Mutating a minibinder against a bacterial YHS domain-containing protein

The target is a bacterial YHS domain-containing protein: MKLFLIPLISFLYIAISNAENKECPIMVGDEIDEEEVVEFEGKKVYFCCTACVKIWDKNPKYIIKAMPKLLPQFSGMDEKLGLDKVELLDQRMCPVYNERLVTPDSPTVEVEGKTVYLYNKSALRRFNKSPEKYIEKAIKEGLLPQLAKKG

The starting binder is: SLDLLKKLLRRLKKRYDKAEKVIKDDPDDIDKDVLKEMKKTLKDMKKLIKEVEKFLKENEGKDDKDEKIRKEDKALRKRIRAIFEKFLKLV

In silico complex, binder last:
């Protein structure tokens, strides 16, 4: 009787860890739209908008490695997905739109010999109009760790 | 049911508030043409929010299997998604 219960508990734990995401992994804090969905490695992944689907399609493994808590359906799949070969940026979020994930495919600007990533062309244009403001705020908020060594 | 519409309305209101904050906090970083289009889109969002709220109030407690209600629900959901995509191209 007791040995029978141990396997049952383990089976339930595995099923819980394969749950689908409830929040957009790219625009953090945004609720998903059930119609904005892709399949990847036999799992469904949901997004808040079409723009996020397009970003996912360019580099899904990067996003899985960068945002593991928002993508519980991939928990325990690091080896299968080859995530050890994925190199994360030092930066996670955009300094203009602080809740939006940046990826290696995001627009860039050079700041003091370091690469700074912006969510999109709109963010880059805004950043370039007020770079010192966004840099100062982003360093204070811990968003640009590649620059934080000076402060 | 009208649950999908209620969810999209909640999301539309949240995006409206975020967009309004962007314009208020840092308008000088935004090109004048883009800022004008953002303000126009916010006005359209506010109008759509009121229209969806009116529809939900008018159909409170009614049979949501009614074909007229289903057709208007689908049309409103399509309009909400379209305005999301339009605004997200500006930001």

Every structure and binding effect described here is a computational prediction, not a measurement.

The first mutant, with glutamine in place of Glu85 in binder helix 3, is predicted to bind about as well as the start. Glutamine hydrogen bonds to target Thr50, where glutamate had no lasting partner, but binder Arg15 ends up near the like charge of target Arg100, perhaps cancelling the gain. The start remains the incumbent, the design on which new mutants are built.

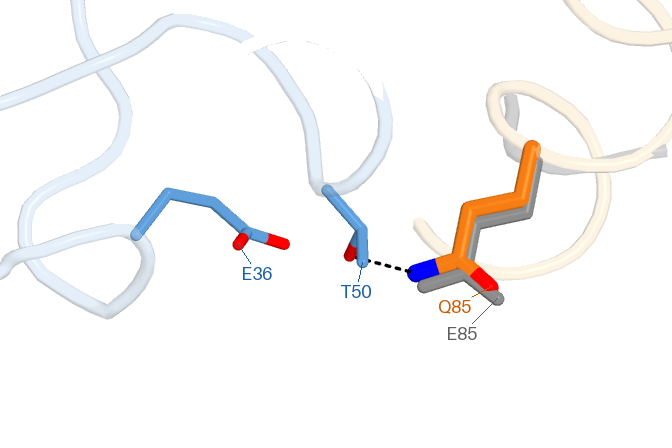
Glutamine (orange) in place of Glu85 (gray), with target Glu36 and Thr50 (blue). Only one of the repeated predictions is pictured each time, with dashes for its possible hydrogen bonds; the discussion ignores those that don't recur across predictions.

Putting glutamine in place of Arg10, aspartate in place of Arg11, tyrosine in place of Arg81 and asparagine in place of Leu90 is predicted to be very harmful. No reliable pose emerges, so the new contacts are unknown. The arginines formed salt bridges with target Glu31, Asp33 and Glu35, and removing positive charge opposite that acidic loop is a plausible cause.

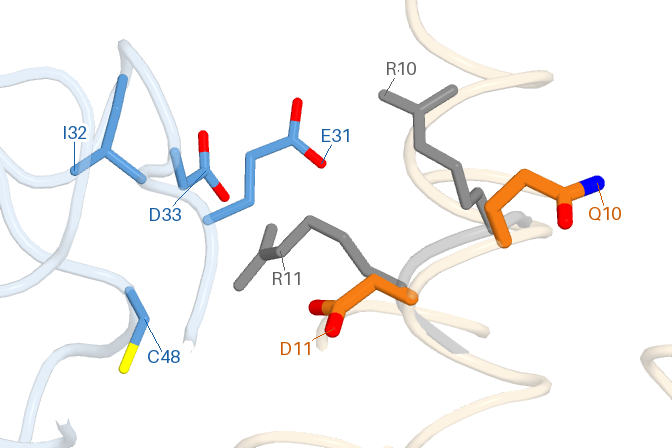
Aspartate in place of Arg11 and glutamine in place of Arg10, overlaid on the incumbent's pose, with target Glu31, Asp33 and Cys48.

Asparagine in place of Arg11, in helix 1, is predicted to boost binding. Arginine's salt bridge to target Asp33 and hydrogen bond to the Cys48 backbone give way to a bond with the backbone of target Glu31. Binder Leu4 and Leu8 now rest against Asp33, suggesting that a shorter side chain lets the helix settle onto the loop, although some polar contacts elsewhere disappear. This becomes the incumbent.

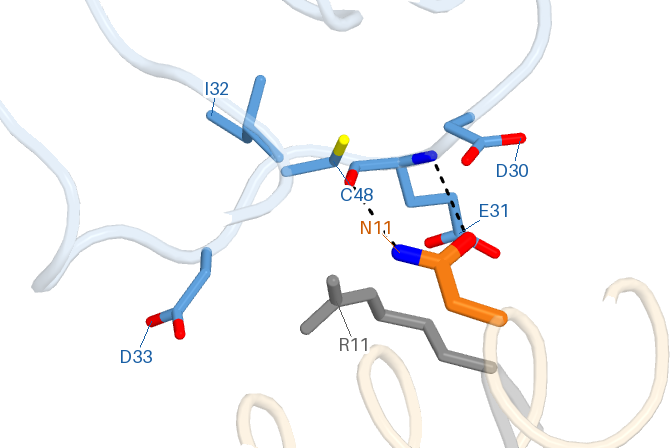
Asparagine in place of Arg11, with target Glu31, Asp33 and Cys48.

With isoleucine in place of Leu4, leucine in place of Lys7, serine in place of Asp29 and alanine in place of Val91, predicted binding is much weaker. Binder positions 7 and 29 lose salt bridges to target Glu34 and Lys133, and alanine lacks valine's packing against target Tyr97. Any of these could contribute.

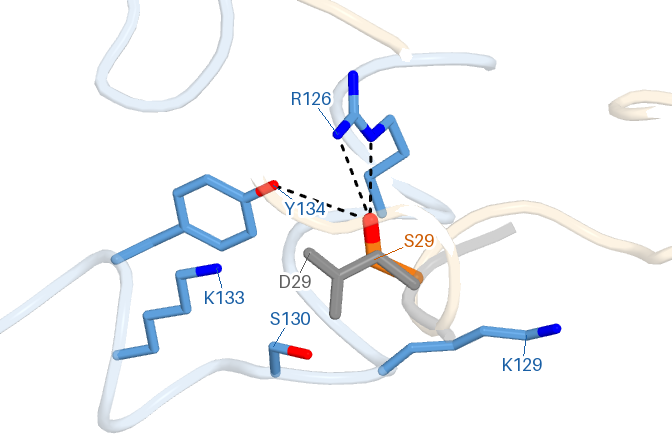
Serine in place of Asp29, with target Arg126, Lys133 and Tyr134.

Valine in place of Ile30, in a binder loop, is predicted to be harmless. The smaller residue only grazes target Arg126, where isoleucine packed, but binder Val22 now leans on that arginine and may compensate. The incumbent stays.

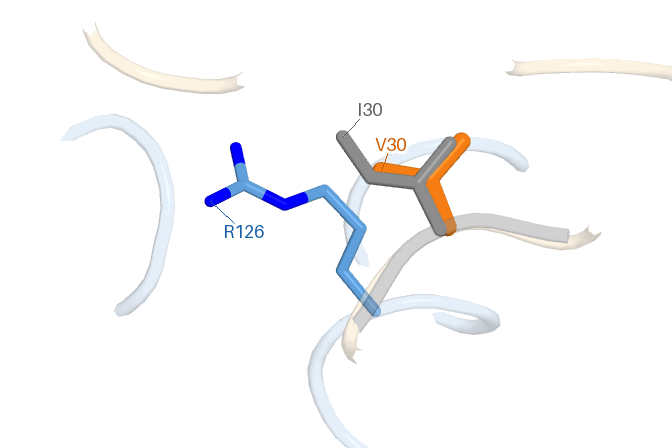
Valine in place of Ile30, with target Arg126.

Isoleucine in place of Val91, at the binder's C-terminus, leaves predicted binding about the same and is not kept. Both branched residues lie against target Tyr97 and hydrogen bond through their backbone to Tyr97 and Arg100.

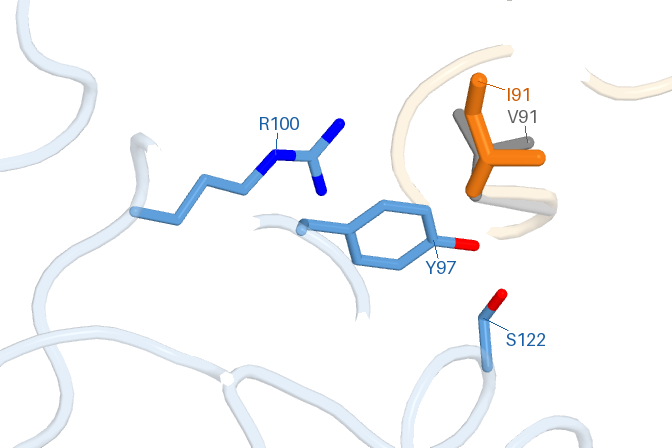
Isoleucine in place of Val91, with target Tyr97 and Arg100.

A mutant with glutamine in place of Leu4, tyrosine in place of Arg15, glycine in place of Pro27 and phenylalanine in place of Leu88 is predicted to bind more tightly. Gln4 hydrogen bonds to the backbone of target Ile32 and Glu34, which leucine's side chain cannot do. Tyr15 replaces a salt bridge to target Asp30 with packing and a hydrogen bond, while position 27 still has no steady contact. Phe88 keeps the hydrophobic contact with target Met27 and Cys49 and reaches Arg100, giving up a backbone bond to Asn120. The credit cannot be divided, and all four mutations pass into the new incumbent.

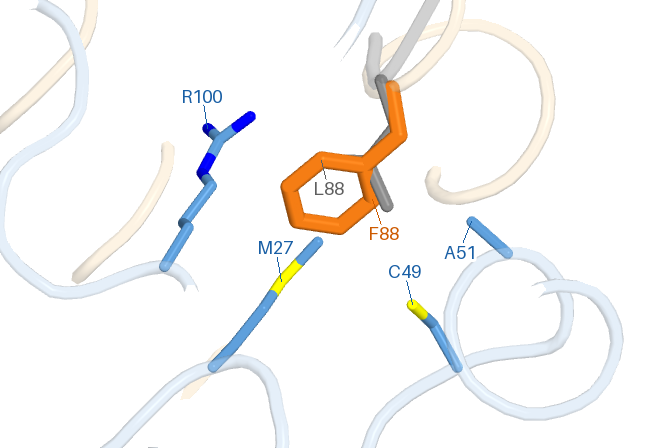
Phenylalanine in place of Leu88, with target Met27, Cys49 and Arg100.

Combining arginine in place of Lys7, lysine in place of Arg10, glutamine in place of Asp26 and asparagine in place of Arg81 is predicted to diminish binding greatly. The first two keep their charge and their contact with target Glu31. The amides still hydrogen bond, but position 26 loses salt bridges to target Arg126 and Lys133, and position 81 those to Asp33 and Glu35, making lost charge pairing the likelier explanation.

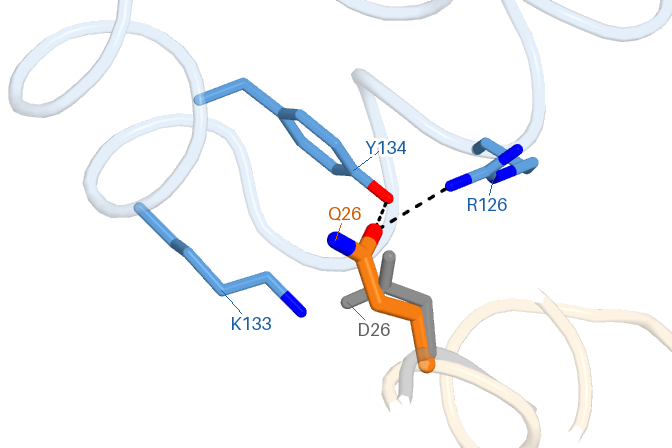
Glutamine in place of Asp26, with target Arg126, Lys133 and Tyr134.

With glutamate in place of Arg81, tyrosine in place of both Phe84 and Phe88, and methionine in place of Lys89, all in helix 3, the mutant is predicted to bind far more weakly. Glu81 sits near target Glu35 and Glu36, probably turning attraction into repulsion. Tyr88 trades target Arg100 for Ala51, while positions 84 and 89 make little or no contact either way.

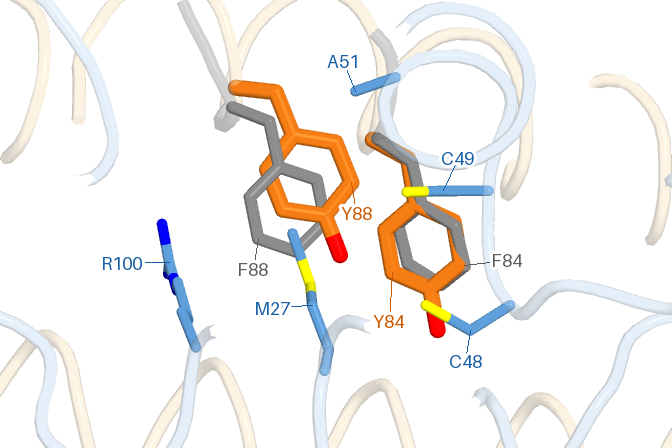
Tyrosine in place of Phe88 and Phe84, with target Met27, Cys48, Cys49 and Arg100.

Methionine in place of Asn11 is predicted to be harmful. It lies against target Glu31 and Cys48 but cannot make asparagine's bond to the Glu31 backbone. Binder Gln4 also loses its hydrogen bonds to that loop's backbone.

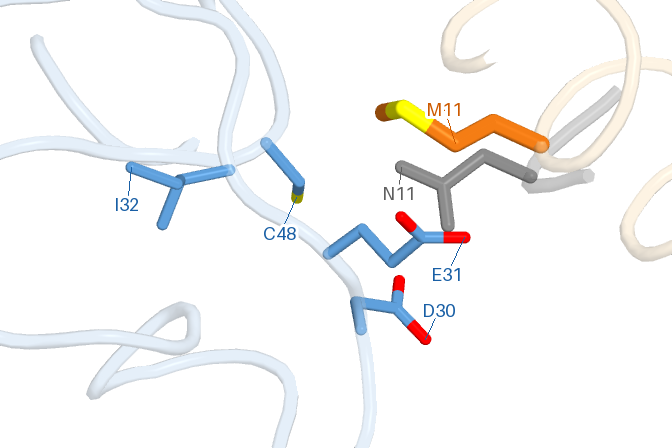
Methionine in place of Asn11, with target Glu31 and Cys48.

With lysine in place of Asn11, predicted binding is weaker. Lysine keeps the bond to the target Glu31 backbone and adds one to Cys48, yet binder Gln4 again loses its bonds to the target backbone and its packing on Asp33. Arginine, methionine and lysine all trail asparagine, so a long side chain here may unsettle the start of helix 1.

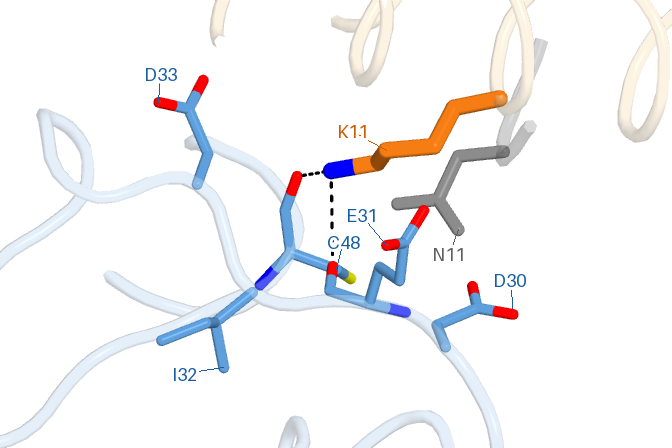
Lysine in place of Asn11, with target Glu31, Asp33 and Cys48.

Together, glutamate in place of Gln4, glutamine in place of Asn11, alanine in place of Val22 and histidine in place of Arg77 are predicted to be very harmful. Glu4 brings negative charge beside target Asp33 and Glu34, and Gln11 misses the bond to target Glu31. Ala22 scarcely reaches target Arg126, and His77 drops the salt bridge to target Glu34. Their separate costs are unknown.

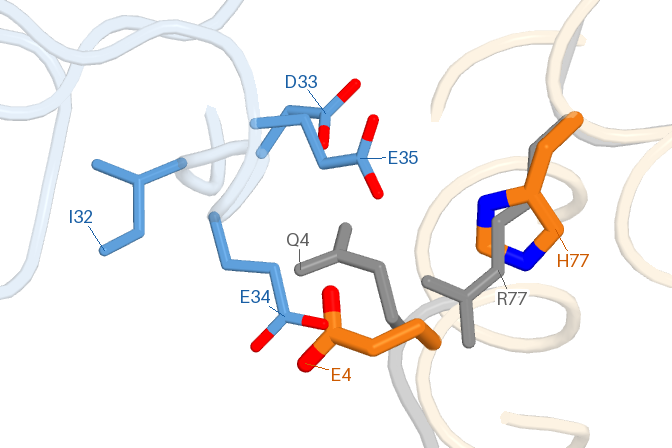
Glutamate in place of Gln4 and histidine in place of Arg77, with target Asp33, Glu34 and Glu35.

Proline in place of Val91 is predicted to diminish binding. Packing moves from target Tyr97 to Arg126, and the binder's tail loses backbone bonds to target Arg100 and Ser122. Proline's ring probably constrains the backbone in a way valine and isoleucine do not.

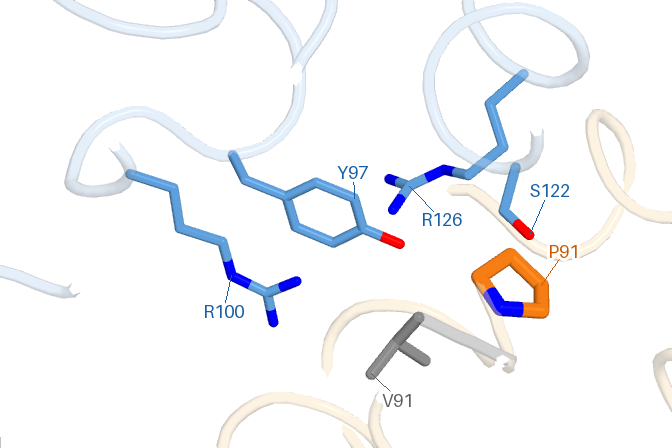
Proline in place of Val91, with target Tyr97, Arg100, Ser122 and Arg126.

Tyrosine in place of Leu8, in helix 1, gives weaker predicted binding. It sits against target Asp33 as leucine did and adds a hydrogen bond, so the contacts do not explain the result.

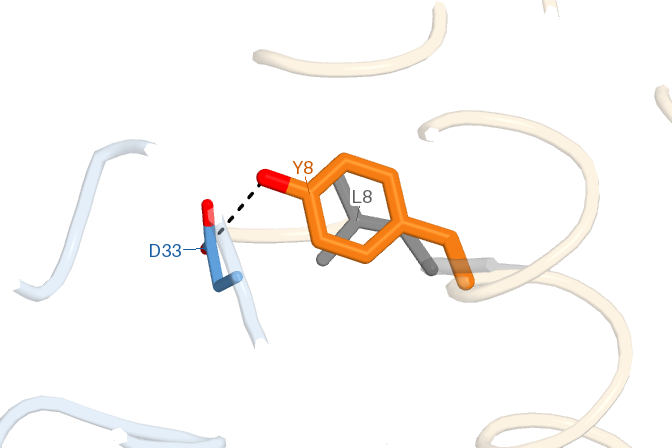
Tyrosine in place of Leu8, with target Asp33.

A mutant with tyrosine in place of both Lys7 and Phe88, methionine in place of Asn11 and lysine in place of Arg77 is predicted to bind much more weakly. Tyr7 gains hydrogen bonds to the target backbone from Glu31 to Asp33, but binder positions 4 and 11 lose theirs to the loop's backbone. Lys77 lacks the bridge to target Glu34, and Tyr88 leaves target Met27 and Arg100. Methionine was unfavorable alone and likely contributes.

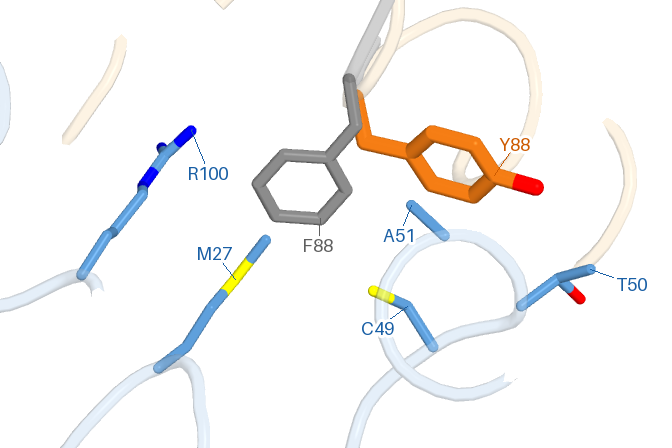
Tyrosine in place of Phe88, with target Met27, Cys49, Ala51 and Arg100.

With histidine in place of both Leu8 and Asp29, and isoleucine in place of both Phe88 and Val91, predicted binding is far weaker. His29 forfeits aspartate's salt bridge to target Lys133 and hydrogen bonds to Ser130 and Tyr134, while Ile88 no longer reaches target Cys49 or Arg100. His8 adds a bond to target Asp33, and Ile91, predicted harmless earlier, is an unlikely culprit.

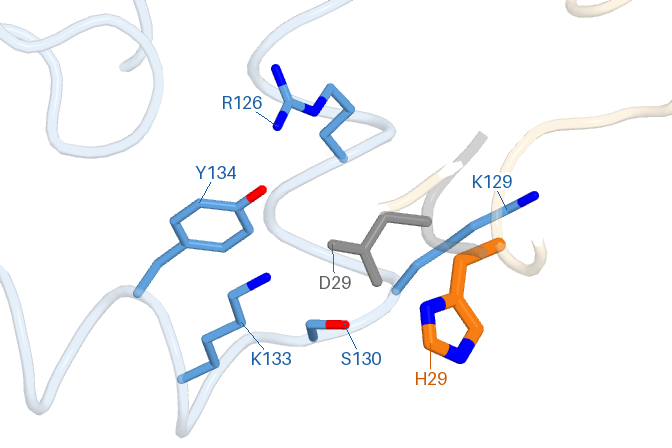
Histidine in place of Asp29, with target Ser130, Lys133 and Tyr134.

Putting methionine in place of Tyr15, arginine in place of Asp29, valine in place of Ile30 and tyrosine in place of Phe88 is predicted to diminish binding sharply. Met15 loses contact with target Asp30, and Arg29 faces target Lys133 with a like charge. These seem likelier causes than Val30, tolerated earlier, or Tyr88, which here keeps phenylalanine's partners.

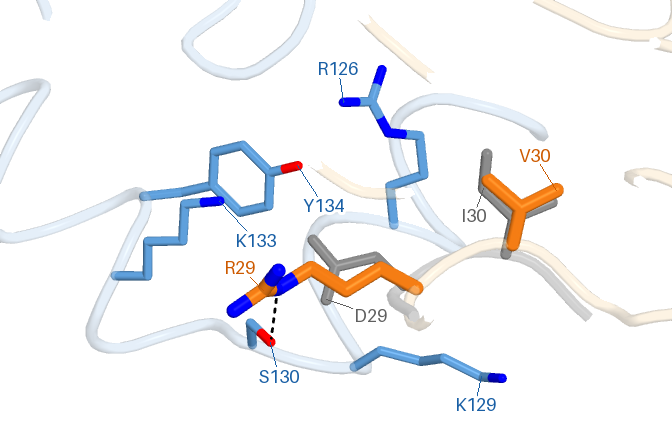
Arginine in place of Asp29 and valine in place of Ile30, with target Arg126, Lys129 and Lys133.

The best design carries Gln4, Asn11, Tyr15, Gly27 and Phe88, has a confidently modelled interface, and is predicted to bind far more tightly than the start: SLDQLKKLLRNLKKYYDKAEKVIKDDGDDIDKDVLKEMKKTLKDMKKLIKEVEKFLKENEGKDDKDEKIRKEDKALRKRIRAIFEKFFKLV

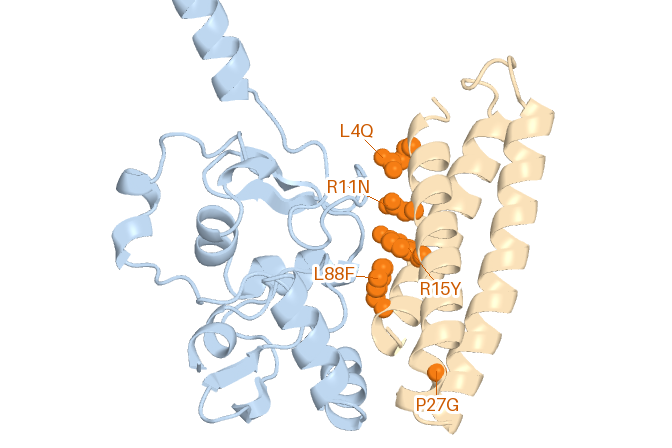
The final complex, with the target pale blue, the binder pale orange and the mutated side chains as orange spheres.

Along the target's acidic loop, Asp30 to Glu36, the predictions favor neutral amides that bond to its backbone, binder Gln4 and Asn11, with only Asn11 shown to help by itself. Leu8 and Tyr15 supply packing, and binder Arg10, Lys14, Arg77 and Arg81 supply positive charge. Opposite the target's basic stretch, Arg126 to Lys133, they favor aspartates at binder positions 26 and 29. Phenylalanine at 88 suits target Met27, Cys49 and Arg100, and valine or isoleucine at 91 suits target Tyr97. The predictions disfavor long side chains at binder position 11, tyrosine at 8 and proline at 91. Judging from combined mutations only, they also disfavor acids at 4 or 81 and losing the charge at 26, 29 or 81.